# Designing a nanobody against a polymerase beta domain protein

A histidine sits on a loop between a helix with exposed hydrophobic side chains and a strand carrying an aspartate. This is the site addressed by a nanobody on the target, a polymerase beta domain protein from the unclassified Parcubacteria group.

Target: MDIKAIGKKYNVNALLLFGSREKNEPLHQESDFDVCYIADKSLDFTTETYLITDLITFFHSDKVDICNFRRADPLLKYLIMKDYKALYVKLGYSLAPVEVYAEHTYHDNKRIFEARHLYLKKILA

Starting nanobody: QVQLQESGGGLVQAGGSLRLSCAASGRTDGIVVNGWYRQAPGKERELVATIFSSRRTMYADSVRGRFTIARDNAKNTVYLQMNSLNPEDTAVYYCNAQQLPEDPPSLDDYWGQGTQVTVSS

Predicted starting complex, target first:
């Protein structure tokens, strides 16, 4: 099953490869194929299992993992959107607003975490 | 070309434990996904736990924290440790294996015969 068929089967908006694989490392090295899916609704347990299984077939490798972009924390969203390879994008779907969203969300949360860190240092000193 | 044989089922009181085993034989190289399914009377077969050759495990919410799936590669055997059993766990449990063949576009799918687990109150 090709990647376009997988994207349609699971009705996702995008499948994004990230992590060590997208950094152009050789396939024979021990690295995971980390794939993030973007979908309007989160896939349930059984459906995510089937998605991983189909991706194992596609990559011809058992070193595959998936993540749900919607539930990823702000740091992970930022890292994915700064350094991904698009395996599949649904016709008419744009990743540009997702990139902007991930960057803004990360910076907003970074300021909150840094402010809370400084506060904790102040009261614990 | 892969044969699966389940064992370890039986009758157990609520709160008890059982360990199911699924021994694979035949051409077992290239098995990349193992799963345990169950089918209770009047219900459809449902996926309960999955283990990938990457060692990632996934569980249905109904069994999370009580069941553990594990694989012994030396014995070509997959286990399902079931703790804190309750009557709702009563079902026929089936093991499943999916194999990445050398050259085709899809995984080969194999099933065991099933083993009955009965949890009395």
């Amino acid at each position: 099953m090709d990647i376009k068929a997988i994207g349609k089967k699971y009705n996702v908006n995008a499948l994004l490869l990230f992590g060590s694989r997208e950094k152009n490392e050789p396939l024979h090295q021990e690295s995971d194929f980390d794939v993030c899916y973007i979908a309007d609704k989160s896939l349930d347990f059984t459906t995510e299992t089937y998605l991983i299984t189909d991706l194992i077939t596609f990559f011809h490798s058992d070193k595959v993992d998936i993540c749900n972009f919607r539930r990823a924390d702000p740091l992970l969203k930022y890292l994915i959107m700064k350094d991904y390879k698009a395996l599949y994008v649904k016709l008419g779907y744009s990743l540009a607003p997702v990139e902007v969203y991930a960057e803004h969300t990360y910076h907003d949360n970074k300021r909150i975490f840094e402010a809370r860190h400084l506060y904790l240092k102040k009261i614990l000193a | 070309q892969v044969q699966l044989q389940e064992s370890g089922g039986g009758l157990v009181q609520a709160g008890g434990s059982l360990r199911l085993s699924c021994a694979a034989s035949g051409r077992t190289d290239g098995i990349v996904v193992n799963g345990w399914y169950r089918q209770a009377p009047g219900k459809e077969r449902e996926l309960v736990a999955t283990i990938f050759s990457s060692r990632r495990t996934m569980y249905a919410d109904s069994v999370r924290g009580r069941f553990t799936i594990a694989r012994d590669n030396a014995k070509n055997t997959v286990y399902l440790q079931m703790n804190s059993l309750n009557p709702e766990d009563t079902a026929v449990y089936y093991c499943n294996a999916q194999q990445l063949p050398e050259d085709p576009p899809s995984l080969d799918d194999y099933w065991g015969q099933g083993t009955q687990v009965t949890v009395s109150s």

All structures and outcomes here are computed, not measured. Numbering is sequential along each chain, not by an antibody scheme. Target residues are marked as such, and the rest are the nanobody's. Each design is built on, and compared with, the running best, initially the starting sequence.

## Design 1

Q: R56 in CDR2 forms a salt bridge with target D65, and L107 in CDR3 packs against target T53. What does R56Y/L107F do?

A: It ranks worse and yields no reliable pose, so the start stays. Tyrosine cannot supply the charge opposite target D65, a plausible cost, though either replacement could be responsible.

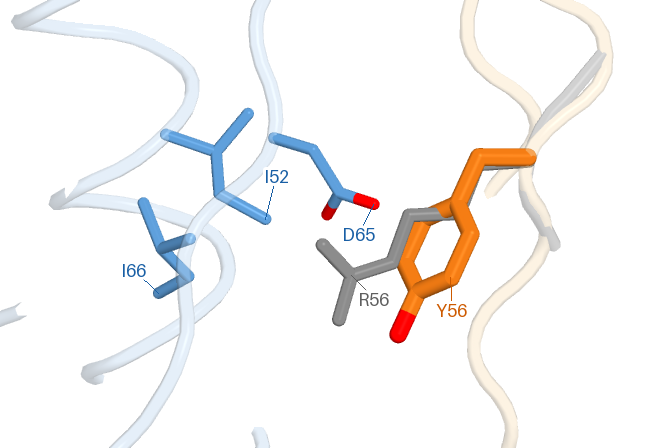
R56Y overlaid on the earlier pose near target I52, D65 and I66, with the old side chain gray, the new one orange and the target blue. The close-ups each come from a single predicted structure, whose polar contacts are dashed; the discussion ignores those that don't recur across predictions.

## Design 2

Q: In CDR3, E102 grazes target H60, and P105 grazes target M1 and T57. How does E102P/P105G fare?

A: Predicted affinity is far higher, making this the running best. The backbone of P102 hydrogen-bonds to target H60, G105 stays peripheral, and V32 loses its packing on target I56. Moving the rigid proline may let the loop fit better.

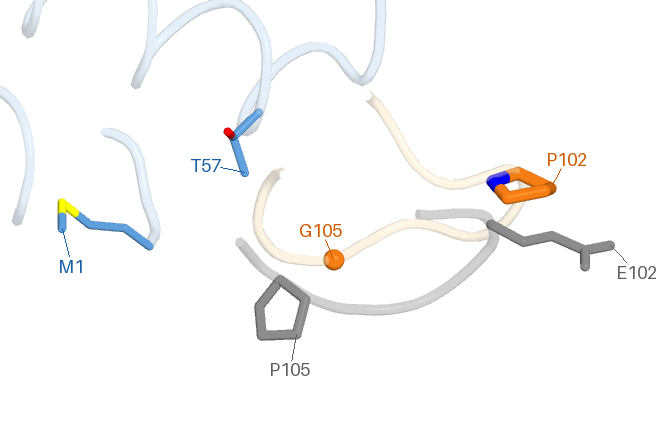
E102P/P105G with target M1 and T57.

## Design 3

Q: S54 in CDR2 lies near target D62 and V64. R56 bridges to target D65 and hydrogen-bonds to the backbone of target I66, while L100 in CDR3 rests on target H60 and S61. What follows from S54N/R56Y/L100D?

A: The design ranks far worse, has no dependable pose and is dropped. Removing a positive charge and putting aspartate at a packing position near an acidic loop could both hurt.

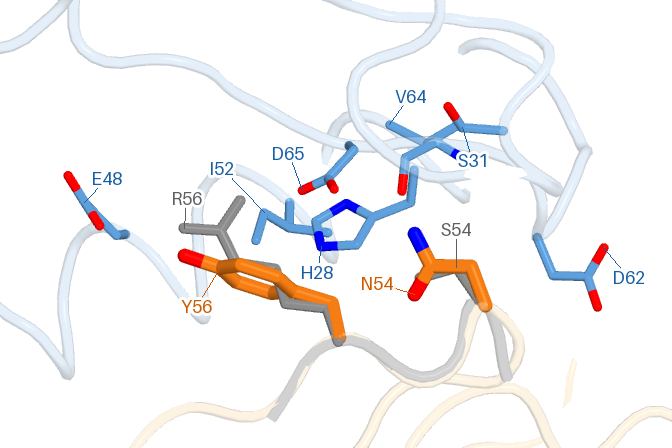
R56Y and S54N overlaid on the earlier pose near target D62, V64 and D65.

## Design 4

Q: D103 in CDR3 brushes target H60, and L107 now only skims target T53, I56 and T57. How does D103I/L107R compare?

A: It ranks better and is carried forward. R107 packs on target T53, forms a salt bridge with target D54 and hydrogen-bonds to target T57, while I103 stays marginal. V32 and L100 gain packing on target I56, and P104 on target H60, though CDR2 loses some. Arginine's reach to the helix's polar groups is the likelier explanation.

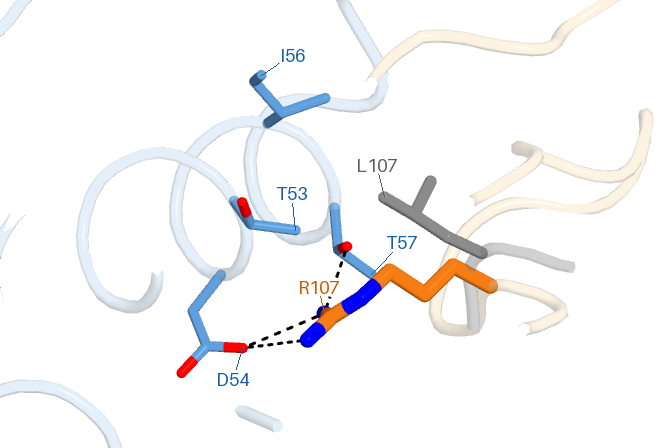
L107R with target T53, D54, I56 and T57.

## Design 5

Q: F52 in CDR2 lies against target I52 and I56, R56 pairs with target D65, and P101 in CDR3 grazes target H60. What about F52Y/R56N/P101Q?

A: Predicted affinity is lower, so design 4 stands. Y52 keeps the packing and adds a hydrogen bond to the backbone of target T49, and Q101 remains peripheral. Neutral N56 loses the salt bridge and P102 its hydrogen bond, which probably outweighs the gains.

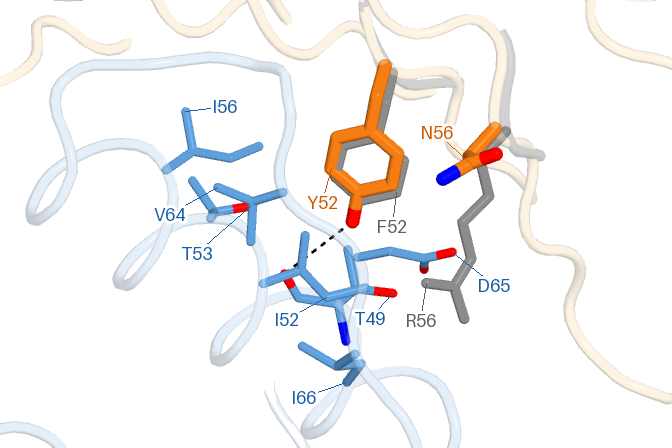
F52Y/R56N with target T49, I52, I56 and D65.

## Design 6

Q: Y59 in CDR2 hardly reaches target F45, while L100 packs against target I56 and H60. What is the effect of Y59L/L100A?

A: It ranks far worse, with no trustworthy pose, and is discarded. Alanine is probably too short to fill leucine's place, although Y59 may also support the nanobody's fold.

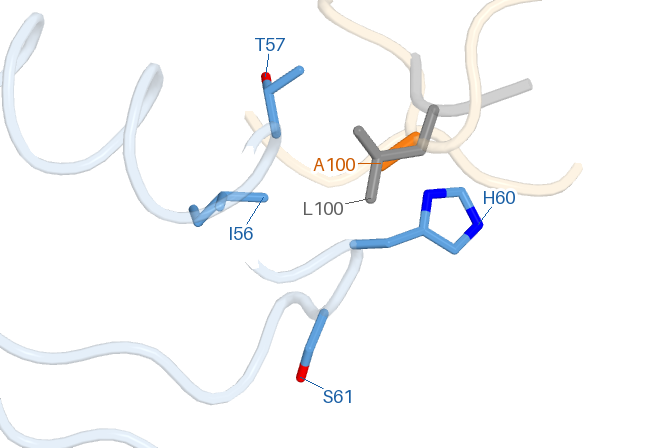
L100A overlaid on the earlier pose near target I56, T57, H60 and S61.

## Design 7

Q: F52 covers target I52 and I56, and M58, also in CDR2, contacts target F45 and I52. How does F52M/M58W fare?

A: Predicted affinity is far lower and no clear pose emerges, so design 4 remains. Both new side chains are hydrophobic, which suggests shape matters: methionine lacks the flat ring, and tryptophan may crowd the helix.

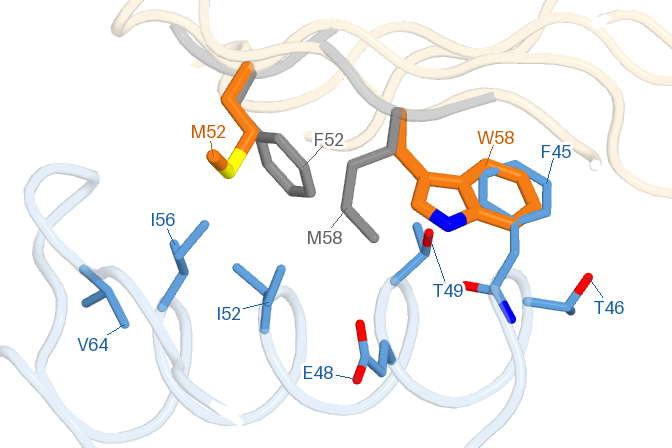
F52M/M58W overlaid on the earlier pose near target F45, I52 and I56.

## Design 8

Q: M58 rests on target F45 and I52, Q98 in CDR3 grazes target T53, and R107 bonds to target D54 and T57. What does M58R/Q98V/R107Y do?

A: It ranks far worse and is not kept. R58 retains the packing and gains a salt bridge to target E48 and a hydrogen bond to target T49, while V98 packs on target T53. However, Y107 merely leans on target T57, and P102 loses its hydrogen bond. The missing R107 bonds are the likeliest cost.

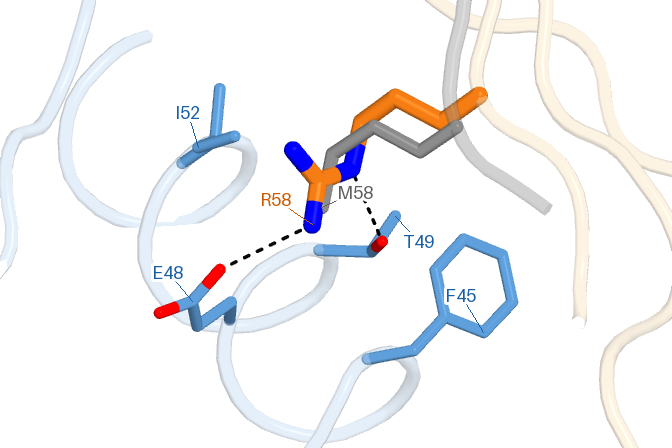
M58R with target F45, E48, T49 and I52.

## Design 9

Q: S53 in CDR2 hydrogen-bonds to target D62, S54 brushes that aspartate, and Q98 lies just off target T53. How does S53G/S54N/Q98V compare?

A: Predicted affinity is higher, and this becomes the running best. G53 gives up its hydrogen bond, but N54 makes one to target D65. V98 packs on target T53, and R107 on target T57. The longer amide and valine's fit against threonine may together repay the loss.

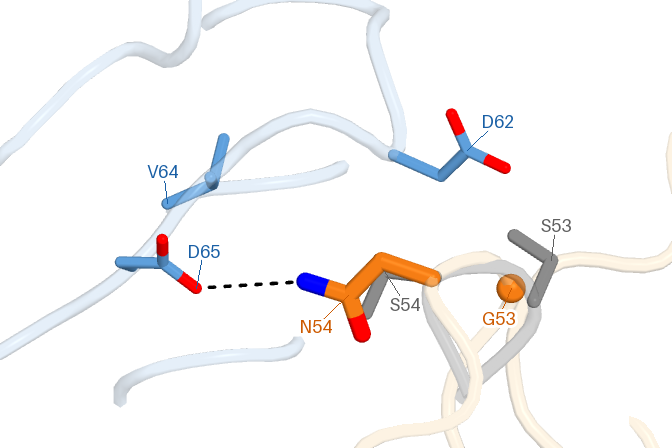
S54N and S53G with target D62, V64 and D65.

## Design 10

Q: R56 pairs with target D65. In CDR3, the backbone of P101 now hydrogen-bonds to target H60, and D109 has no steady contact. What follows from R56K/P101L/D109S?

A: The design ranks better and takes over. K56 preserves the salt bridge, L101 only brushes target H60, and S109 remains unengaged. N54 shifts its hydrogen bond to the backbone of target V64. These contacts do not clearly explain the gain.

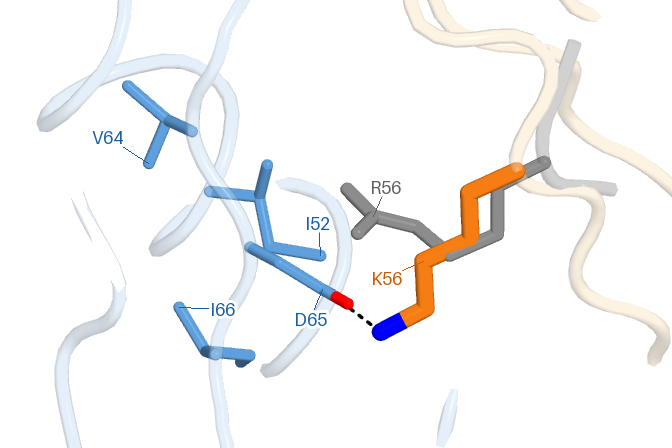
R56K with target I52, V64, D65 and I66.

## Design 11

Q: G53 and L101 only skim target D62 and H60, respectively. What happens with G53L/L101R?

A: It ranks about the same, so design 10 stays. L53 packs on target D62, R101 remains marginal, and F52 loses its packing on target T49. Both positions appear to have room for these larger side chains, without net benefit.

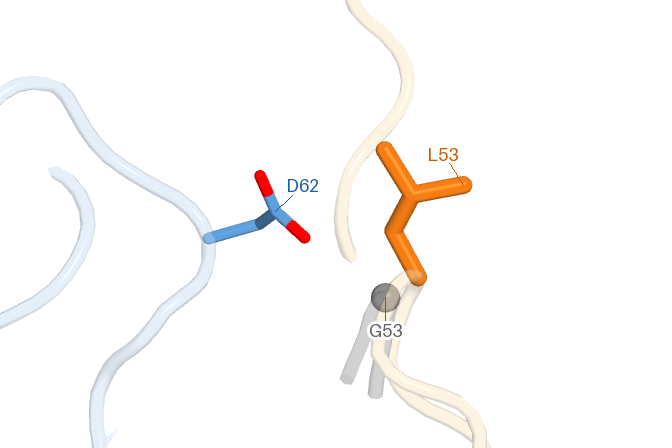
G53L with target D62.

## Design 12

Q: V32 in CDR1 contacts target I56 and D62, F52 covers target T49, I52 and I56, and P102 now just grazes target H60. How does V32S/F52Q/P102L fare?

A: Predicted affinity is lower, and the replacements are dropped. S32 and L102 make little contact. Q52 hydrogen-bonds to the backbone of target D62 and V64 but packs only on target I56, and N54 loses its bond. Polar groups probably compensate poorly for lost hydrophobic cover.

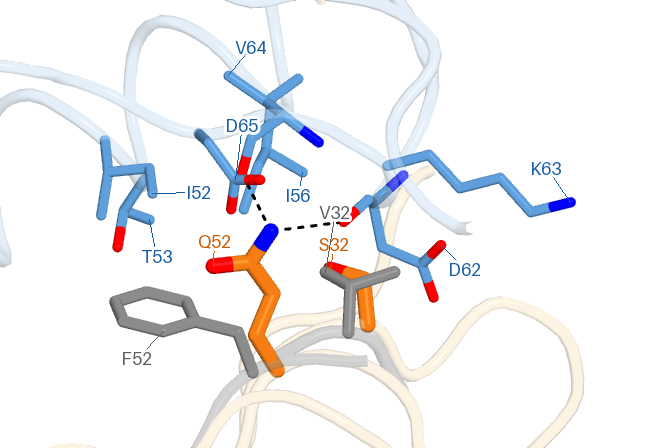
F52Q and V32S with target I52, I56, D62 and V64.

## Design 13

Q: G53 sits beside target D62, and K56 bridges to target D65. What does G53E/K56Q do?

A: It ranks worse, leaving design 10 in place. E53 puts a negative charge against target D62, Q56 loses the salt bridge, and N54 its hydrogen bond. Both replacements plausibly match this acidic patch less well.

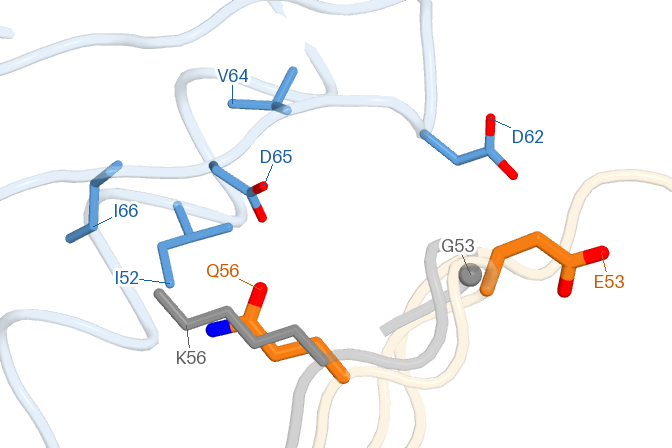
K56Q and G53E with target D62, V64 and D65.

## Design 14

Q: K56 pairs with target D65, and M58 packs on target F45. How does K56R/M58R compare?

A: Predicted affinity is essentially unchanged, and design 10 is retained. R56 keeps the salt bridge, and R58 again bonds to target E48 and T49. Losing the F52 contact with target T49 and the N54 hydrogen bond may offset this. The tie suggests M58R was not the main problem in design 8.

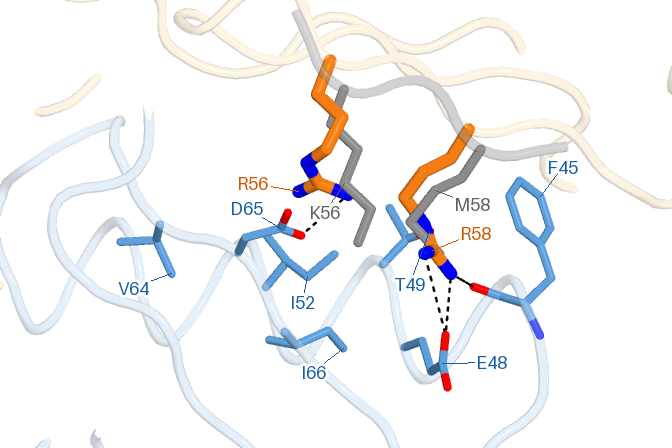
M58R and K56R with target F45, E48, T49 and D65.

## Design 15

Q: G105 brushes target T57 and H60, while R107, close to target K9, bonds to target D54 and T57. What about G105P/R107K?

A: It ranks far worse and is set aside. K107 keeps the salt bridge but not the hydrogen bond, and P105 displaces P104 as a packing partner of target H60. Charge alone may be insufficient at 107, or the restored proline may constrain the loop.

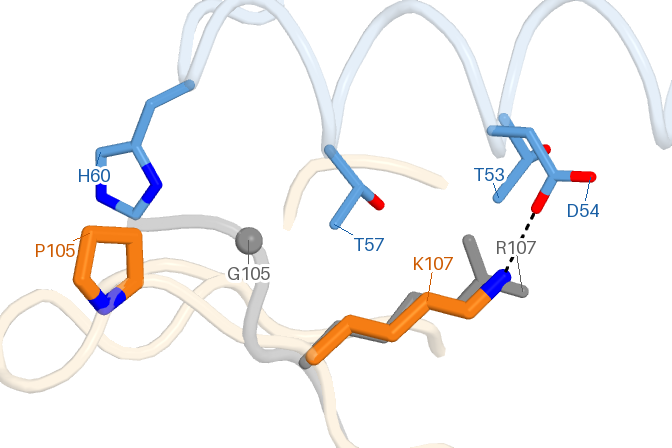
R107K and G105P with target D54, T57 and H60.

## Design 16

Q: G53 grazes target D62, and L100 nestles against target I56, T57 and H60. What is the effect of G53R/L100R?

A: Predicted affinity is far lower, so design 10 holds. R53 gains a salt bridge to target D62, but R100 leaves the helix and packs on target H60 and S61. Losing leucine's hydrophobic fit is the probable cause, consistent with designs 3 and 6.

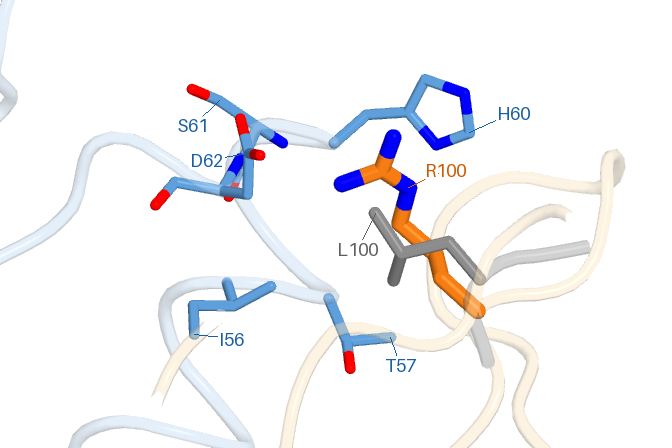
L100R with target I56, T57, H60, S61 and D62.

## Design 17

Q: N54 hydrogen-bonds to the backbone of target V64, P102 skims target H60, and R107 bonds to target D54 and T57. How does N54K/P102D/R107L fare?

A: It ranks far worse and is dropped. K54 and D102 find no steady partner, L107 only packs on target T57, and P104 loses its packing on target H60. Giving up polar anchors in both loops likely accounts for the fall.

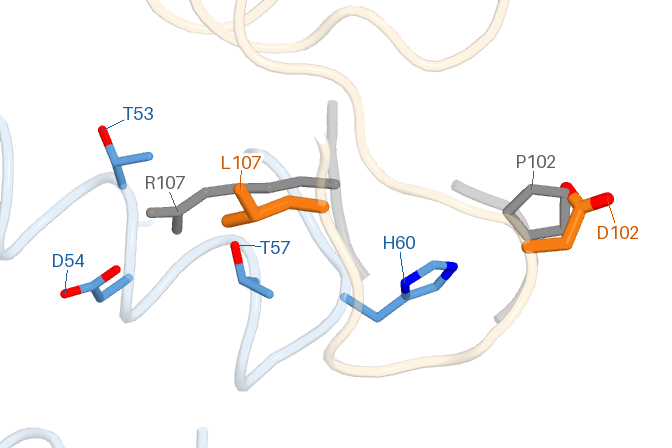
R107L and P102D with target T53, D54, T57 and H60.

## What the predictions favor

Design 10 is the overall best, ranking far better than the start with a confidently predicted interface. It carries S53G/S54N/R56K/Q98V/P101L/E102P/D103I/P105G/L107R/D109S.

Final nanobody: QVQLQESGGGLVQAGGSLRLSCAASGRTDGIVVNGWYRQAPGKERELVATIFGNRKTMYADSVRGRFTIARDNAKNTVYLQMNSLNPEDTAVYYCNAVQLLPIPGSRDSYWGQGTQVTVSS

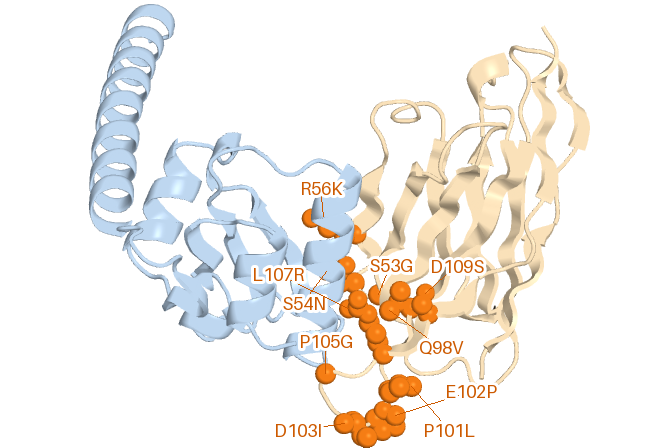
The final complex, with the target pale blue, the nanobody pale orange and the changed side chains as orange spheres.

Because replacements always came in groups, these preferences are inferences. The predictions favor hydrophobic cover along the target helix: F52 over target T49, I52 and I56, V32 on target I56, and L100 between target I56 and H60. L47, M58 and A60 surround target F45, while V33 and V98 meet target T53.

Around this core, they favor arginine at 107 for target D54 and T57, lysine or arginine at 56 for target D65, and asparagine at 54 for the backbone of target V64. In CDR3, they favor P102 with G105, and P104 rests on target H60.

They disfavor a neutral residue at 56, a small or charged one at 100, an acid beside target D62, and replacing F52 or R107. New salt bridges from 53 or 58 bring no predicted gain in the combinations tried.